Researcher: The target is acyl-CoA dehydrogenase family member 11 from Anthozoa: MDTSEVRAEHKFDRIALDKYLARHLRGYPSNSNENLVVRQYRHGQSNPTFYMRKGSQEFVMRKKPPGKLLRHAHQVEREFDFTEALHKVGFPVATPLHLCQDVSVVGTEFYIMEHVQV

The starting binder is a nanobody, numbered sequentially: QVQLVETGGGLVQAGGSLRLSCAASGSTSSIVLMGWFRQAPGKEREFVATIPRKTDKTYYADSVKGRFTISRDNGKNMVYLQMHSLKPEDTAIYYCAAMVEIDPGFGIYSMYWGQGTQVTVSS

In silico complex, binder last:
């Protein structure tokens, strides 16, 4: 409900991302007959956040914003590591699945976590 | 938006005590936990302690267990870190953090950080 199409300033190469996830994300569908669906969450975040679906598998991606040094902008690596630490101590956070620091995939660093339904 | 302001940092001798405070303001109803992280010079930011909004269960890094106590003030969106038996290796910038639930149906969280307060423990 709170998603839109990807904003113009946050667009990225979906084909490159799809190929990357097929190689690096456990359980990601390799079937070329299904497209990677990407929608962007509307809420005001310092790090852009995307709902993703391929076949029946759902994920969330958070990425570093493009180009610009922002006040208090935090590296997504640190967010991923803190989320892992909280997960290990039993705090109920969405399971972090993968961190990518290769900027050639979507332009900036990102991480993937489980999509959690309530 | 959530804003976090830390206070209570300073210089203290080894074996001493300090109490850090963090005030949260803005859109605080979506906060699901508050906590403390720290960063020593040349090191990565590390977890110290956290307390969820809904429970009194506290969580600590092993390096501070038994010496630090996290608590919160009911209804004021305050979190505190009481530090005892301080050691030089506790010297760091201490950051308050808040985890905010952004979309309850999807389990998505954002983290907000204060600007930090310096704690210096001299030997």
């Amino acid at each position: 409900m709170d998603t839109s199409e990807v904003r113009a300033e946050h667009k990225f190469d979906r084909i490159a991302l799809d190929k990357y996830l097929a190689r690096h994300l456990r359980g990601y569908p390799s079937n070329s007959n299904e497209n990677l669906v990407v929608r962007q969450y509307r809420h005001g975040q310092s790090n852009p956040t995307f709902y993703m679906r391929k076949g029946s598998q759902e994920f969330v991606m958070r990425k570093k914003p493009p180009g610009k040094l922002l006040r208090h902008a935090h590296q997504v690596e640190r967010e991923f590591d803190f989320t892992e630490a909280l997960h290990k101590v039993g705090f109920p956070v969405a399971t972090p699945l993968h961190l990518c620091q290769d900027v050639s995939v979507v332009g900036t660093e990102f991480y993937i976590m489980e999509h959690v339904q309530v | 938006q959530v804003q976090l302001v830390e206070t209570g940092g300073g210089l203290v001798q080894a074996g001493g005590s300090l109490r850090l405070s963090c005030a949260a303001s803005g859109s605080t109803s979506s906060i699901v936990l508050m906590g403390w992280f720290r960063q020593a010079p040349g090191k990565e930011r590390e977890f110290v302690a956290t307390i969820p909004r809904k429970t009194d269960k506290t969580y600590y890094a092993d390096s501070v267990k038994g010496r630090f106590t996290i608590s919160r003030d009911n209804g004021k969106n305050m979190v505190y870190l009481q530090m005892h038996s301080l050691k030089p290796e506790d010297t760091a910038i201490y950051y308050c953090a808040a985890m905010v639930e952004i979309d309850p149906g999807f389990g998505i969280y954002s983290m907000y950080w204060g600007q930090g307060t310096q704690v210096t423990v001299s030997s």

Modeller: All structures and outcomes here are computed predictions, plausible but unconfirmed by measurement.

Researcher: How does Y59V+M99I+F106W+I108H alter the way the binder recognises the target?

Modeller: Predicted recognition worsens, so the starting design stays. Neither it nor this candidate, altered in CDR2 and CDR3, can be placed reliably on the target, so contacts cannot explain the decline.

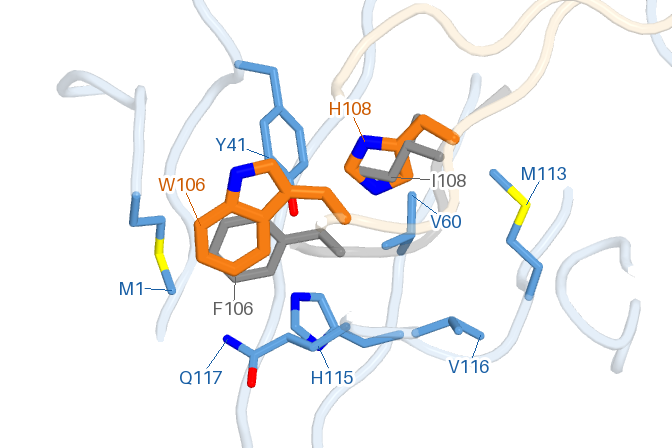
F106W and I108H near target Tyr41, Val60 and His115, with old side chains gray, new ones orange and target residues blue. Only one of the repeated predictions is pictured each time, with dashes for its possible hydrogen bonds; the discussion ignores those that don't recur across predictions.

Researcher: Is the L33M+F106T+Y109D+S110Q candidate worse at binding than the starting design?

Modeller: No, it is predicted to be about equivalent, and is not kept. Making CDR3 more polar and putting methionine in CDR1 leaves the binding arrangement uncertain.

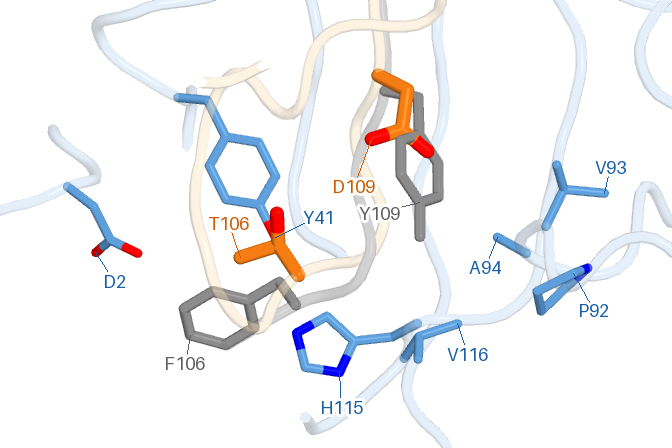
F106T and Y109D near target Asp2, Tyr41 and Val93.

Researcher: Can the D103F candidate out-bind the starting design?

Modeller: Yes, it is predicted to, and becomes the best design so far. The binder now has a credible placement, with Phe103 in CDR3 against target Tyr41, His43 and Thr49. An aromatic ring probably suits these neighbours better than aspartate, whose charge is costly to shield from water.

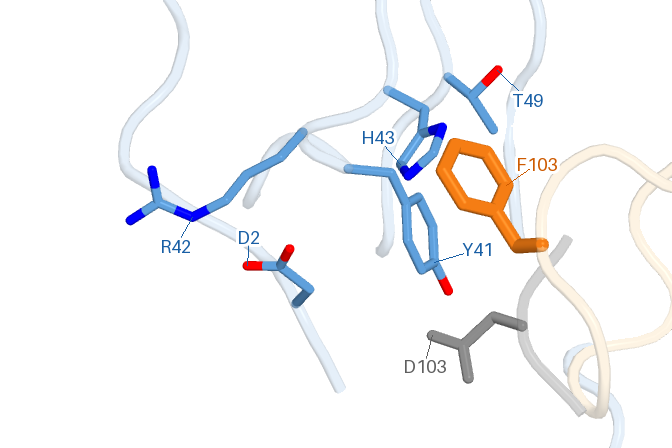
D103F near target Tyr41, His43 and Thr49.

Researcher: Suppose Y109Q is introduced into that design. What happens to binding?

Modeller: It is expected to weaken, so Tyr109 stays in CDR3. Its backbone hydrogen-bonds to target Arg62, whereas glutamine only grazes target Arg62, Glu79 and Val93. Binder Met99 also loses contact with target Phe82, suggesting that the loop shifts.

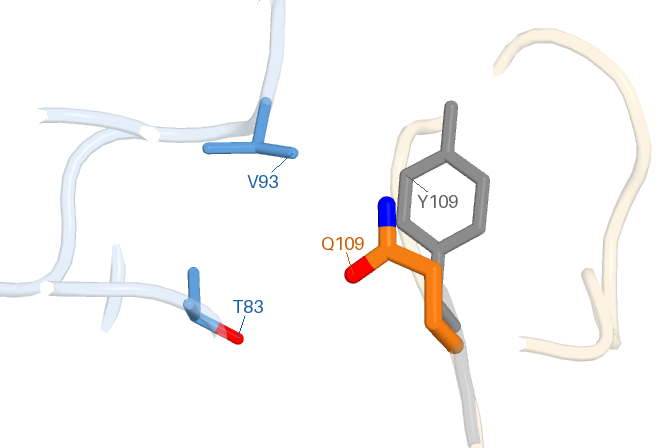
Y109Q near target Thr83 and Val93.

Researcher: Does M99W+M111E make this a better binder?

Modeller: No, a far worse one in the prediction, and it is dropped. In CDR3, Met99 rests on target Phe82 and Leu86, while Met111 lies against target Glu79 and Phe82 and bonds to that glutamate through its backbone. The candidate has no reliable placement. Crowding by tryptophan or repulsion between glutamates could be responsible.

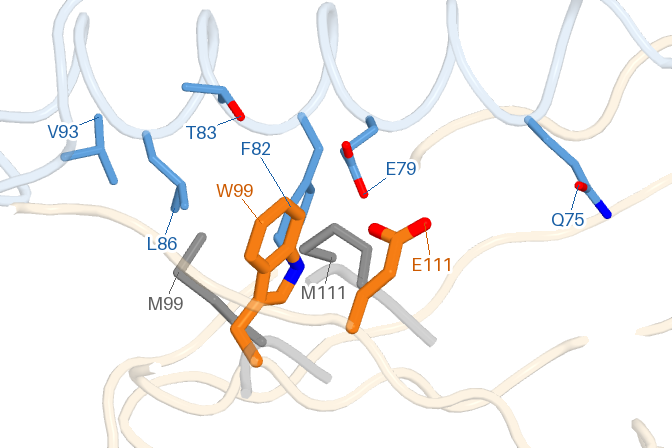
M99W and M111E near target Glu79, Phe82 and Leu86.

Researcher: How does M111K alter recognition of the target?

Modeller: Modelled recognition worsens, so binder Met111 stays. Its contacts with target Glu79 and Phe82 give way to an uncertain placement. Lysine could in principle pair with the glutamate, but this position seems to prefer nonpolar packing.

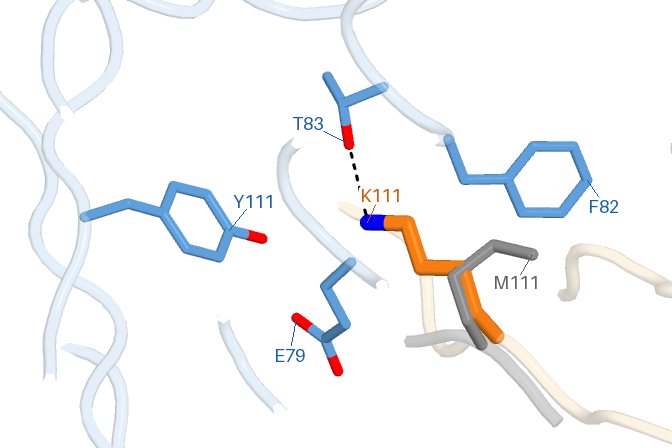
M111K near target Glu79, Phe82 and Thr83.

Researcher: Is the F106Y candidate worse at binding than the best design so far?

Modeller: No, it is computed to be about equal, and is not adopted. This CDR3 ring moves from target Met1 to Val118, while binder Thr50 loses contact with target Leu86. The exchange apparently brings no net benefit.

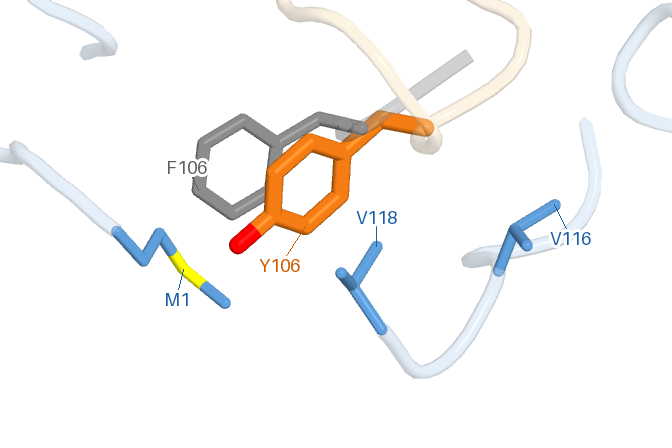
F106Y near target Met1, Val116 and Val118.

Researcher: Can the I102K candidate out-bind the best design so far?

Modeller: No, it is predicted to fall short, and is discarded. Ile102 in CDR3 leans on target His43; with lysine, the binder's position becomes uncertain. A branched, nonpolar side chain may support this loop better than a flexible, charged one.

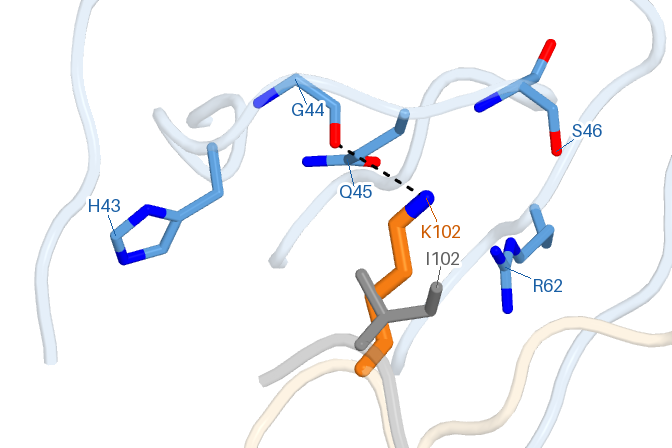
I102K near target His43, Gln45 and Arg62.

Researcher: Suppose G105R+M111F is introduced. What happens to binding?

Modeller: It is expected to improve, and both CDR3 replacements carry forward. Binder Gly105 only brushes target Val116 and Val118, whereas arginine forms a salt bridge with target Asp2 and a backbone-to-backbone hydrogen bond with Val118. Binder Phe111 keeps methionine's packing against target Glu79 and Phe82, without the backbone bond.

Elsewhere, binder Arg45 pairs with target Asp81, binder Phe106 meets target Asp2, and binder Met99 moves from target Phe82 to Phe91. Charge pairing and aromatic packing may both help, but this candidate cannot separate them.

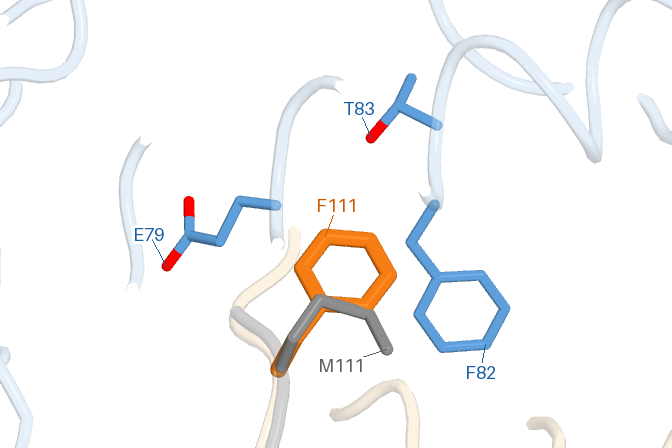
M111F near target Glu79, Phe82 and Thr83.

Researcher: Does I108L make this a better binder?

Modeller: No, predicted binding is much the same, so Ile108 stays in CDR3. It touches target Tyr41, Thr49 and Val60, of which leucine retains Tyr41. Target Arg62 trades a hydrogen bond with binder Ser110 for one with the backbone of binder Tyr109. Either aliphatic shape seems tolerated.

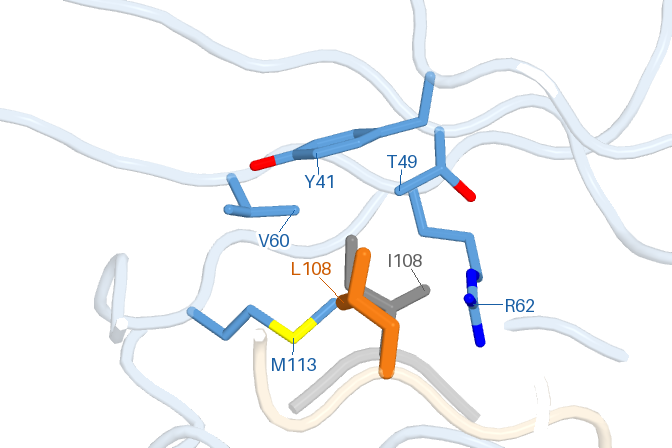
I108L near target Tyr41, Thr49 and Val60.

Researcher: How does F106Y alter recognition now that the binder carries Arg105 and Phe111?

Modeller: Predicted recognition is essentially unchanged, so phenylalanine stays. Both rings lie against target Asp2, Tyr41 and Gln117, and tyrosine adds a hydrogen bond to that aspartate. The bond may merely repay the cost of taking both groups out of water.

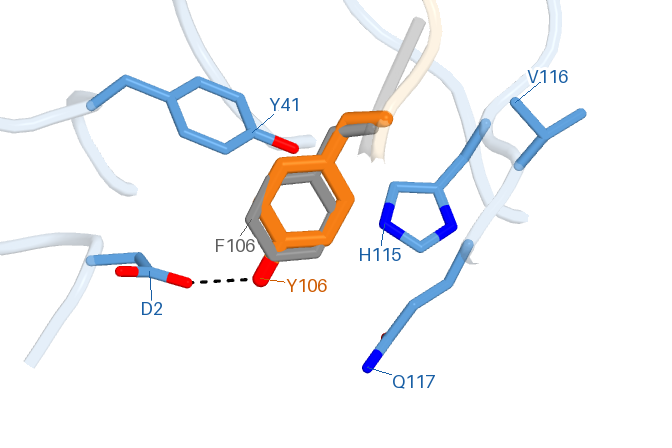
F106Y near target Asp2, Tyr41 and Gln117.

Researcher: Is the P52R+K57T+F106Y+S110D candidate worse at binding than the best design so far?

Modeller: No, it is predicted to be better, and all four replacements are kept. In CDR2, Arg52 lies against target Phe91, which proline hardly reaches, while position 57 has no lasting contact before or after. Binder Tyr106 again bonds to target Asp2, which binder Phe103 now touches too.

In CDR3, Asp110 turns serine's hydrogen bond with target Arg62 into a salt bridge, touches target Gln45 and hydrogen-bonds to target Ser46, although it sits near the like-charged target Glu79. Since F106Y alone changes little, P52R and S110D are plausible contributors, but neither is isolated.

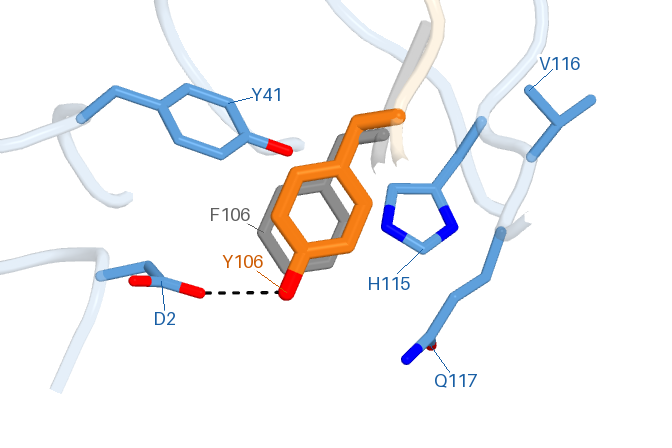
F106Y near target Asp2, Tyr41, His115 and Gln117.

Researcher: Can the G35K+T50I+Y109K+F111T candidate out-bind the best design so far?

Modeller: No, it falls far short in the prediction, and is dropped. Beforehand, binder Thr50 in CDR2 and Phe111 press on target Phe82, which Gly35 in CDR1 skims, and binder Tyr109 meets target Phe91 and Val93. Afterwards no dependable placement remains. Adding lysines and removing rings probably suits this hydrophobic surface poorly, though no single replacement can be blamed.

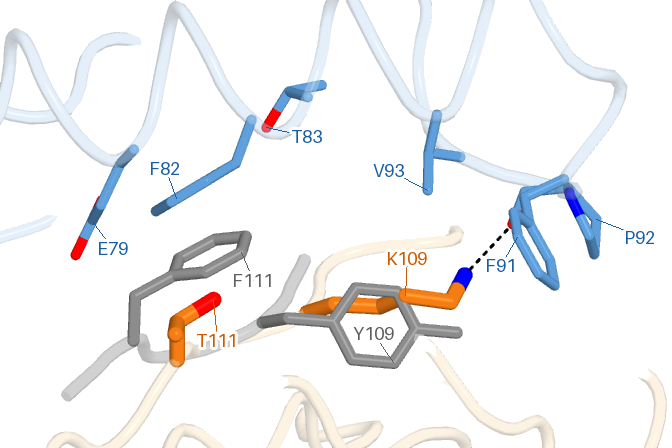
Y109K and F111T near target Phe82, Phe91 and Val93.

Researcher: Suppose Y109N is introduced. What happens to binding?

Modeller: It is expected to improve, and binder Asn109 carries forward. It gives up tyrosine's packing against target Phe91 and Val93, but its backbone hydrogen-bonds to target Arg62. Binder Thr50, Asp110 and Gln115 also lose packing against target Phe82, Gln45 and His72, respectively, so contacts explain the gain poorly. Asparagine may favor a useful backbone shape that glutamine does not, although those replacements are made in different designs.

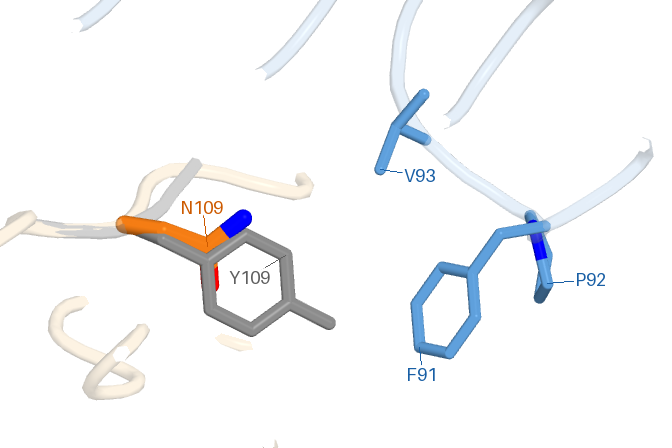
Y109N near target Phe91, Pro92 and Val93.

Researcher: Does L33E+A98P+F103Y+D110E make this a better binder?

Modeller: No, it is modelled as a worse one, and is set aside. Leu33 in CDR1 covers target Phe82, Leu86 and Phe91, while glutamate keeps only the last. Binder Glu110 hydrogen-bonds to target Ser46 instead of pairing with target Arg62, which also loses its bond to binder Asn109. Binder Pro98 loses alanine's faint contact with target Phe82, while binder Tyr103 keeps its ring contacts and adds a bond to the backbone of target Arg42.

Packing elsewhere is both gained and lost. The thinner hydrophobic cover and missing salt bridge are likely causes, but remain entangled.

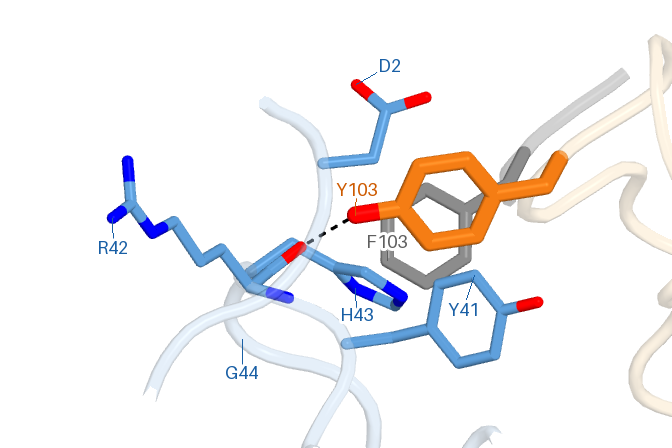
F103Y near target Tyr41, Arg42 and His43.

Researcher: How does T55D alter recognition of the target?

Modeller: Computed recognition is about the same, and threonine stays. Neither residue at this CDR2 position keeps contact with the target, which probably explains why the charge matters little.

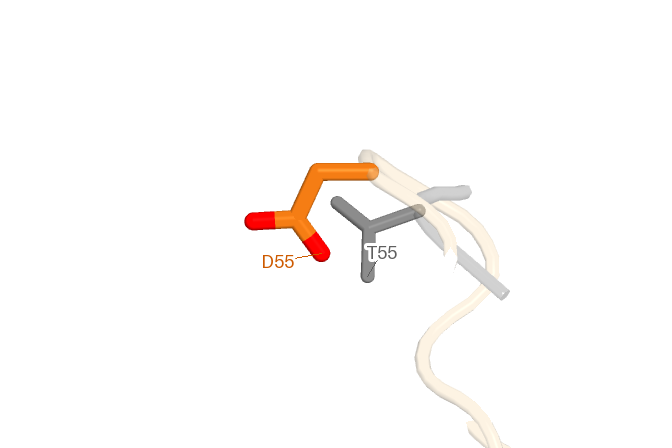
T55D, with no target residue close enough to be drawn.

Researcher: Is the L33G+I102V candidate worse at binding than the best design so far?

Modeller: Yes, it is predicted to be worse, and is not kept. Binder Gly33 gives up leucine's hold on target Phe82 and Leu86 and scarcely reaches Phe91. Binder Ile102 rests on target Gln45, whereas valine only grazes target His43 and Ser46. CDR2 gains contacts around target Gly90 to Pro92, but binder Arg45 loses its salt bridge to target Asp81. Lost nonpolar bulk at either position could explain the decline.

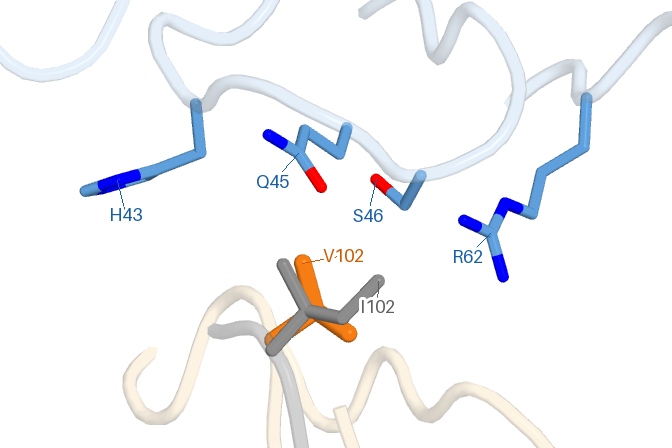
I102V near target His43, Gln45 and Ser46.

Researcher: Can the F111M candidate out-bind the best design so far?

Modeller: No, it is predicted to fall short, so binder Phe111 stays. Both side chains lie against target Glu79 and Phe82. With methionine, binder Met99 gains contact with target Val93, but binder Arg45 no longer pairs with target Asp81. This reversal isolates a benefit from phenylalanine, whose rigid ring may seat the binder better on the helix.

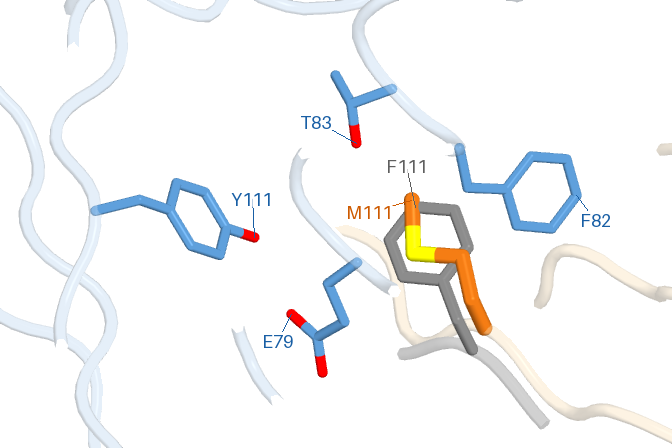
F111M near target Glu79, Phe82 and Thr83.

Researcher: Which design is best overall?

Modeller: The one carrying P52R+K57T+D103F+G105R+F106Y+Y109N+S110D+M111F. It has a confidently modelled interface and is predicted to bind far better than the start: QVQLVETGGGLVQAGGSLRLSCAASGSTSSIVLMGWFRQAPGKEREFVATIRRKTDTTYYADSVKGRFTISRDNGKNMVYLQMHSLKPEDTAIYYCAAMVEIFPRYGINDFYWGQGTQVTVSS

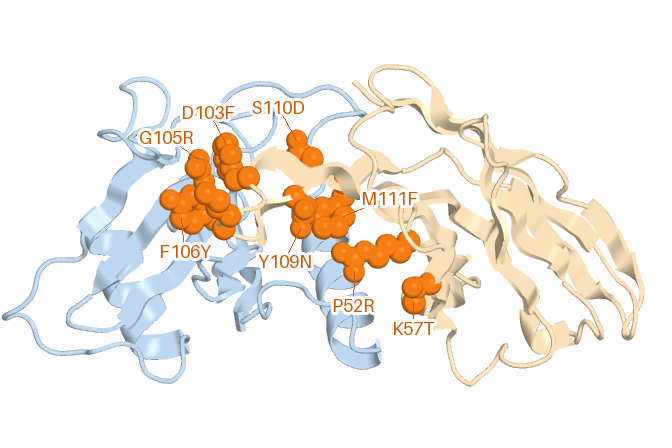
The whole final complex, with the target pale blue, the binder pale orange and side chains that differ from the start as orange spheres.

Researcher: What does this target want from a binder?

Modeller: The predictions favor nonpolar cover over target Phe82, Ala85, Leu86 and Val89 on the helix, and Phe91 just beyond. Binder Leu33 and Phe111 supply it, alongside Tyr59, Met99 and the framework aromatics Phe37, Phe47 and Trp113. Around target Tyr41, His43 and Gln45, they favor an aromatic residue at binder position 103, with isoleucine at 102, phenylalanine or tyrosine at 106, and isoleucine or leucine at 108.

The favored design also matches charges, pairing binder Arg45, Arg105 and Asp110 with target Asp81, Asp2 and Arg62, respectively, though no pair is tested alone. Asparagine is preferred at binder position 109, where the backbone bonds to target Arg62.

The predictions argue against lysine at binder positions 102 and 111 and, from combined replacements only, against charging or shrinking residues that face the hydrophobic helix. An extra hydrogen bond, or a charge away from the interface, need not improve predicted binding.